Researcher: A histidine in a loop of the target, a DUF1203 domain-containing protein, meets both the backbone and the ring of a phenylalanine in our helical minibinder.

The target sequence is MPSYRVVAVGDRITDVVRKTLLSPGYGHPAHTEVAKGYGPCRQCLRTFSVGQERRILFTYDSFHGRENMPLPGPVFIHEDYCERYPEDGGFPVDMLSHKLTLNAYARGRRLVAQSYVSNGLIEHELERLLAQPDVAYIHVRDTDAGCYDFSIERKSDKQELDESKRSNGGDSHE

The starting binder is MTEEEFRNLLKTLPRNKLISMYSQPEGISFEEAKKMLNEDKDAFLDTLVKYYKKFGFIMFYGFFQ

In silico complex, binder last:
Amino acid sequence: MPSYRVVAVGDRITDVVRKTLLSPGYGHPAHTEVAKGYGPCRQCLRTFSVGQERRILFTYDSFHGRENMPLPGPVFIHEDYCERYPEDGGFPVDMLSHKLTLNAYARGRRLVAQSYVSNGLIEHELERLLAQPDVAYIHVRDTDAGCYDFSIERKSDKQELDESKRSNGGDSHE
Amino acid sequence: MTEEEFRNLLKTLPRNKLISMYSQPEGISFEEAKKMLNEDKDAFLDTLVKYYKKFGFIMFYGFFQ
């Protein structure tokens, strides 16, 4: 079992996008298309079959639920319903063959470290980054396209918070 | 900001930033986007203006920080 959680875009957001074809919180239209690139889908974290699958492009704050200062940008999801990637599923297999950028943030959106992974040594780099006490969450970005893909958090942070029965700042991945 | 004003703003940006502004909403690699820019700059800029028209400045906010 991995020592970290994988946090994909939540069902509440994707349900709204599919039902309304609007970007939640911004009100402008989403864009539907046949996939032109591999993605991934930010809900299920599988790559698209280029030329075959339909996807929705919309504007999303990649710091949603973590910071008060939004940084909206483009993300894709399947147009058709897909199941949200399970938080305990380990690193998404489809993404292991891709060049990835790991941005490690402290609370307050302070970038503590950045790591490029192009050779599949993702678990080593995740362990190294998560061992740093200032790191609160990691953004995984696609290095080639530059987009936000998903977030990673320590499992033990949630367990430690629950055991203390005190919520300092209420930091939640949702 | 008008579509023409946005298009003119794009012409002032560093090349690599412009390429990333295209690659992200297109969902293609930086190298593929660079090729598109090299082959037909007007078509490249037209695509960005199309996204501006649809999504407004807010989709691109992070590129101007």

Modeller: That is target H28, against binder F55. All structures and binding outcomes here are computed predictions, plausible guesses rather than measured results.

Researcher: The first candidate combines E26→L and I28→P. Binder E26 forms a salt bridge with target K36 and a backbone hydrogen bond to R55, while binder I28 grazes target K36, D144 and A145.

Modeller: It is less likely to bind, by the model, and has no reliable pose. Leucine cannot pair with lysine's charge and proline restricts the loop, so either could be responsible.

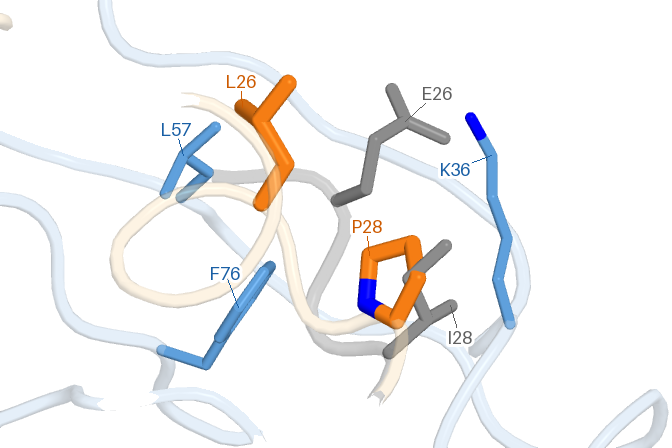
E26→L and I28→P near target K36, L57 and F76, with old side chains gray, new ones orange and target residues blue. These views use one predicted model apiece and draw its polar contacts as dashes; a bond that most other predictions lack is treated as absent in the text.

Researcher: What about S29→H? That loop serine only brushes target D144 and A145.

Modeller: A weaker binder is expected, with no dependable placement. A ring may be too bulky here, though the contacts don't establish that.

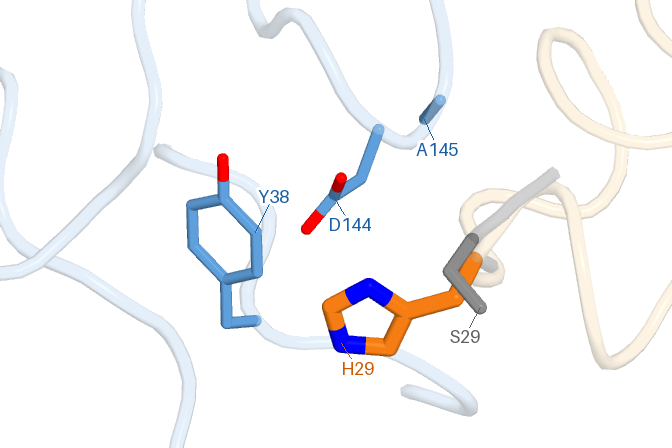
S29→H near target Y38, D144 and A145.

Researcher: Suppose E26→L, at the salt bridge, comes with F30→L. Binder F30 makes a backbone hydrogen bond with target D144.

Modeller: The pair is less likely to bind, by the model, and its position is uncertain. Both candidates lacking the glutamate suffer, which suggests the charge matters, but neither isolates it.

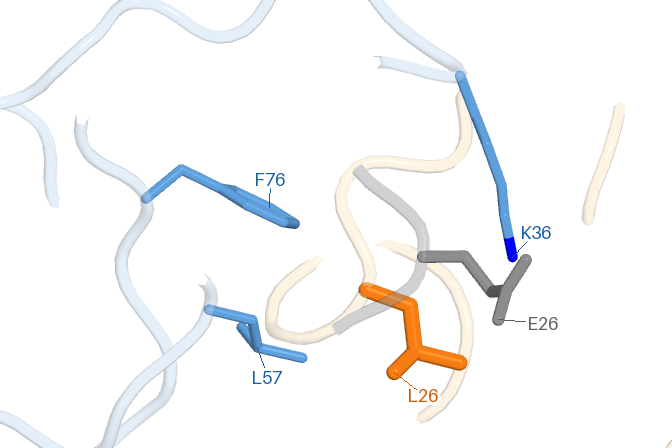
E26→L near target K36, L57 and F76.

Researcher: And F55→Y? Besides its backbone bond to target H28, this fourth-helix residue rests against H28, A30, H31 and L57.

Modeller: It is expected to be a weaker binder, and no convincing pose emerges. The added hydroxyl may lack room or a polar partner.

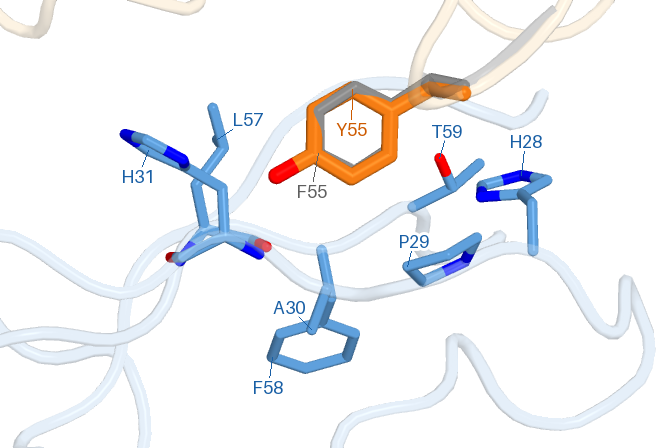
F55→Y amid target H28, A30, H31 and L57.

Researcher: How does I58→V fare? Binder I58, in the fifth helix, lies against target Y26 and P72.

Modeller: It is about as likely to bind, by the model. Valine keeps both contacts, so the extra carbon seems dispensable. The starting sequence remains the working design.

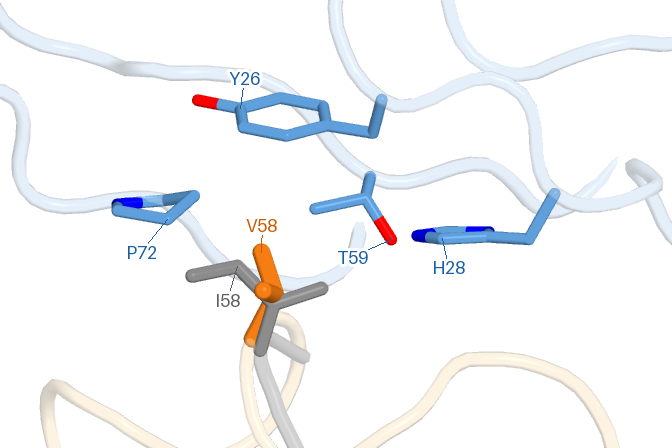
I58→V beside target Y26, H28 and P72.

Researcher: What does F55→W do, where the phenyl ring meets target H28, A30, H31 and L57?

Modeller: The prediction is a weaker binder without a trustworthy pose. As with tyrosine, a larger side chain may not fit.

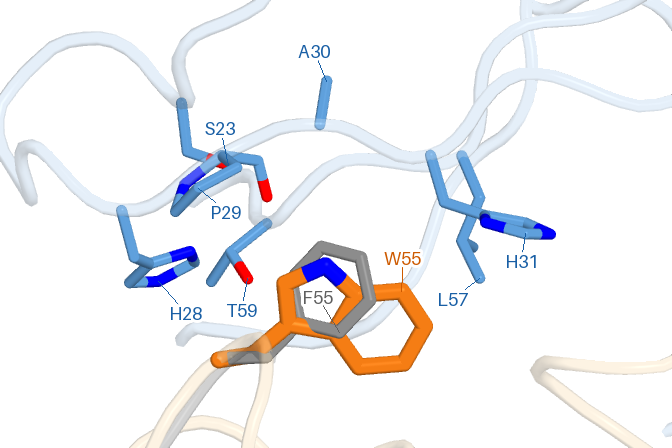
F55→W amid target H28, A30, H31 and L57.

Researcher: Take M59→H with Y61→W. Binder M59 touches target L57 and P74, and Y61 touches target L71.

Modeller: By the model, this candidate is less likely to bind, and it cannot be placed reliably. Histidine brings polarity to a greasy patch and tryptophan adds bulk; their effects can't be separated.

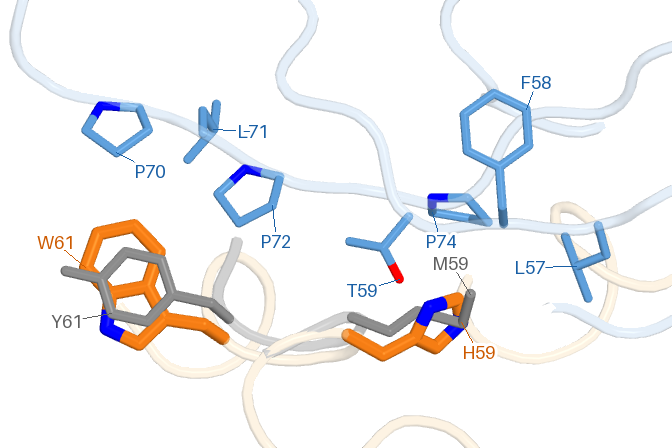
M59→H and Y61→W near target L57, L71 and P74.

Researcher: And F55→I, removing the ring that lies by target H28 and H31?

Modeller: Expected binding is essentially unchanged, so the working design stays. Isoleucine keeps target H31 and L57 but loses H28 and A30. Binder I58 picks up target H28, and M59 reaches target F58 and T59, perhaps compensating. Binder E26's backbone bond and Y61's contact disappear.

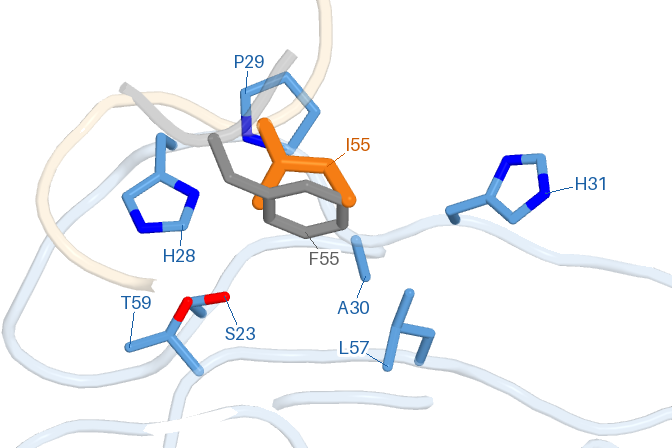
F55→I amid target H28, H31 and L57.

Researcher: What about S23→A, in the binder's second helix? The serine hydrogen-bonds to the backbone of target A145.

Modeller: It is far more likely to bind, by the model, and becomes the working design. Alanine only skims A145, but binder S20 and Q24 now bond to that backbone, and binder G27's backbone bonds to target R55. Binder F30 loses its backbone bond, and Q24 stops packing against target G146. Alanine favors helices and may let this one seat differently.

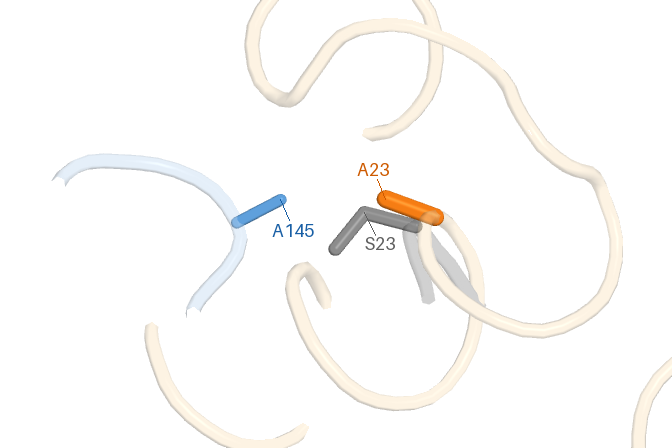
S23→A beside target A145.

Researcher: On that background, what does F30→L do alone? The ring now leans on target D144.

Modeller: We would expect a weaker binder. Leucine touches target D144 and A145, binder Q24 packs against A145, and binder K54 gains target P29 and A30, but binder S20 loses its hydrogen bond. The ring may support this region better; the contacts don't settle it.

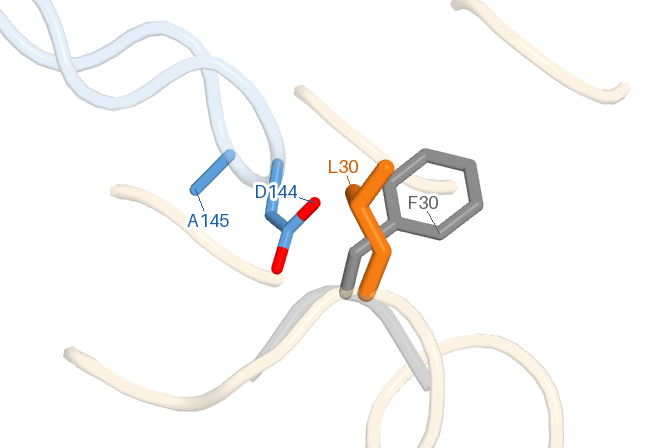
F30→L beside target D144 and A145.

Researcher: Consider A23→S with Q24→A. Binder A23 skims target A145, while Q24 bonds to the backbones of A145 and G146 and touches C147.

Modeller: The model finds it about equally likely to bind, and the working design stands. Serine doesn't recover its bond, A24 keeps only C147, and binder S20's bond goes, while K54 again gains target P29 and A30. So those hydrogen bonds alone probably don't explain the earlier gain, and alanine at 23 isn't always required.

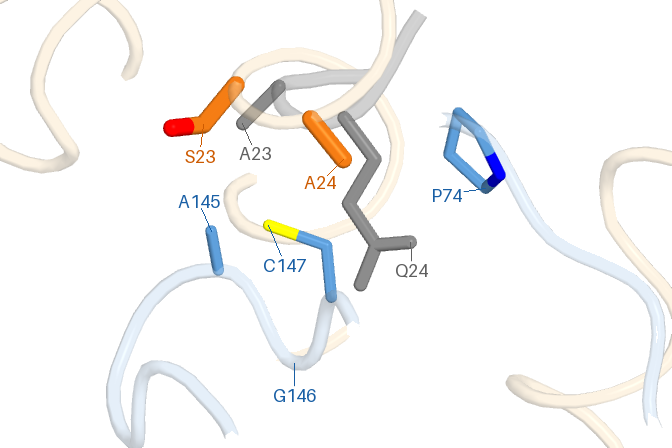
A23→S and Q24→A near target A145, G146 and C147.

Researcher: And Q24→H with M59→F? The glutamine holds target A145 through C147, and the methionine sits on target L57 and P74.

Modeller: A much weaker binder is expected, with no credible pose. Both changes replace flexible chains with rigid rings, and either might crowd the target.

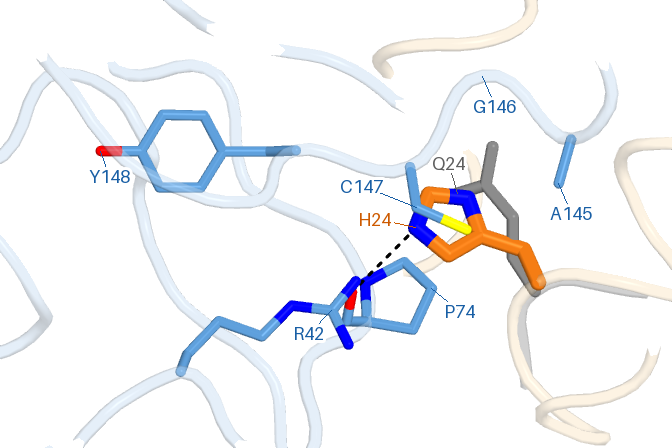
Q24→H near target A145, G146 and C147.

Researcher: What of F55→P, at the residue whose backbone bonds to target H28?

Modeller: It is far less likely to bind, by the model, and its placement is unresolved. Proline probably distorts the helix while giving up the ring's packing.

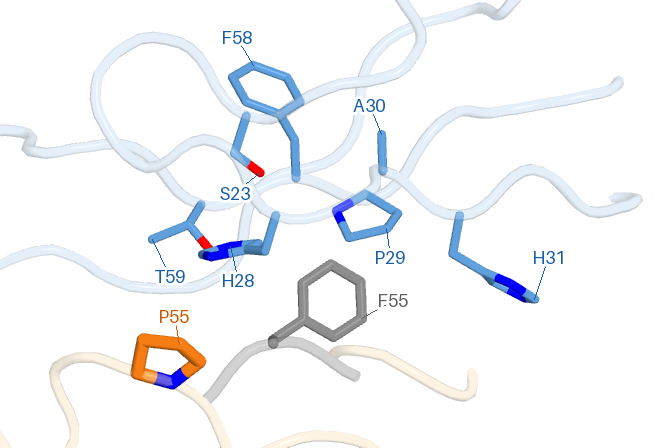
F55→P near target H28, A30 and H31.

Researcher: Take F55→L with Q65→M. Binder F55 contacts target H28, A30, H31 and L57, and the terminal Q65 grazes target L71.

Modeller: This is expected to be a much weaker binder. Yet leucine keeps the backbone bond and all its packing except on H28, and methionine still grazes L71. Binder I58 gains target H28, M59 gains target F58, and Q24 loses its bond to target G146. These modest shifts don't explain the drop, and neither change is isolated.

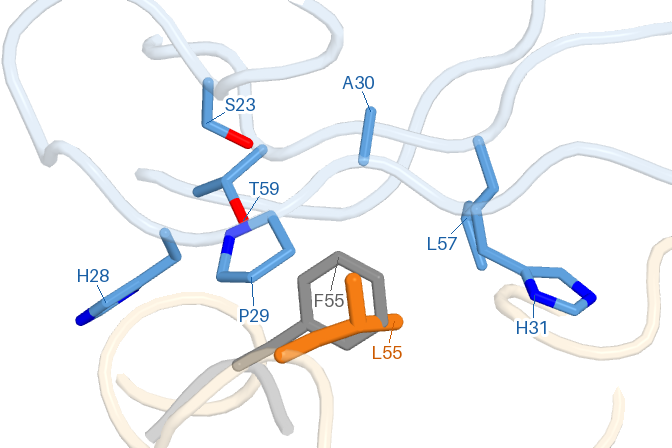
F55→L amid target H28, A30, H31 and L57.

Researcher: How does F55→Y behave with A23 present, again replacing the ring between target H28 and L57?

Modeller: It is much less likely to bind, by the model. Tyrosine retains only packing on H28, consistent with the hydroxyl pushing the ring out of place.

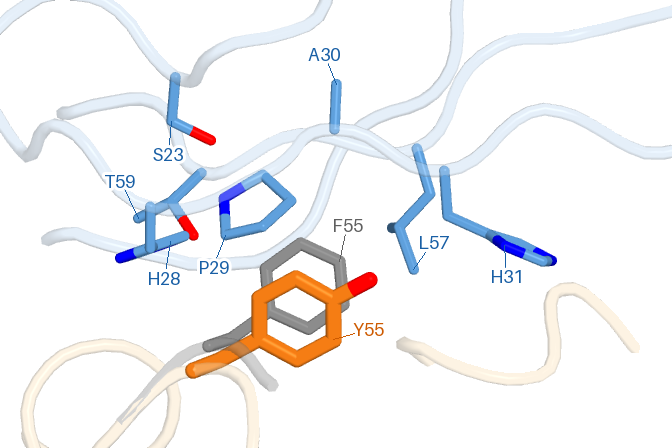
F55→Y amid target H28, A30, H31 and L57.

Researcher: And P25→F with S29→G? Binder P25 now lightly touches target L57, P74 and F76, and S29 has no lasting contact.

Modeller: The candidate is expected to be a stronger binder and becomes the working design. F25 packs against target P74, while G29 makes no stable contact. Binder M59 trades target L57 for T59, and K54 gains target P29 and A30. The ring may cover the nonpolar patch better, or glycine may relax the loop; neither earns sole credit.

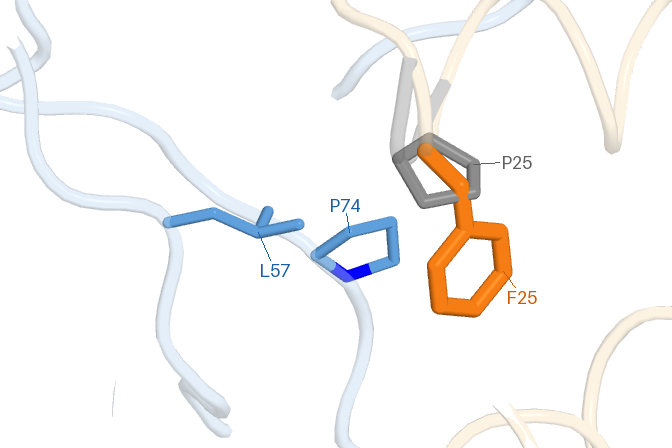
P25→F beside target L57 and P74.

Researcher: Which design is best overall?

Modeller: That one, carrying S23→A, P25→F and S29→G. By the model, it is far more likely to bind than the start, with a confidently predicted interface.

Its sequence is MTEEEFRNLLKTLPRNKLISMYAQFEGIGFEEAKKMLNEDKDAFLDTLVKYYKKFGFIMFYGFFQ

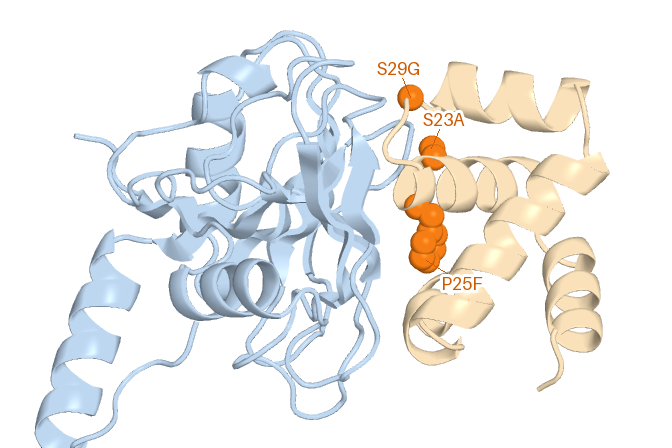
The final complex, with the target pale blue, the binder pale orange and changed side chains as orange spheres.

Researcher: What does this target want from a binder?

Modeller: The predictions favor nonpolar cover for its strands and nearby loops: binder F55 against target H28 and L57, F25 and M59 on P74, isoleucine or valine at 58 on Y26 and P72, and Y61 on L71. They favor keeping binder E26 opposite target K36, F30 against target D144, and small residues at binder 23 and 29. Binder S20 and Q24 bond to the target backbone around A145, though those bonds appear replaceable.

At binder 55, phenylalanine is favored and isoleucine was tolerated in the starting design; avoid tyrosine, tryptophan and proline. Avoid histidine at binder 29 and leucine at 30 too. Leucine at 26 or 55 and rings at 24 or 59 are suspect, but appear only alongside other changes.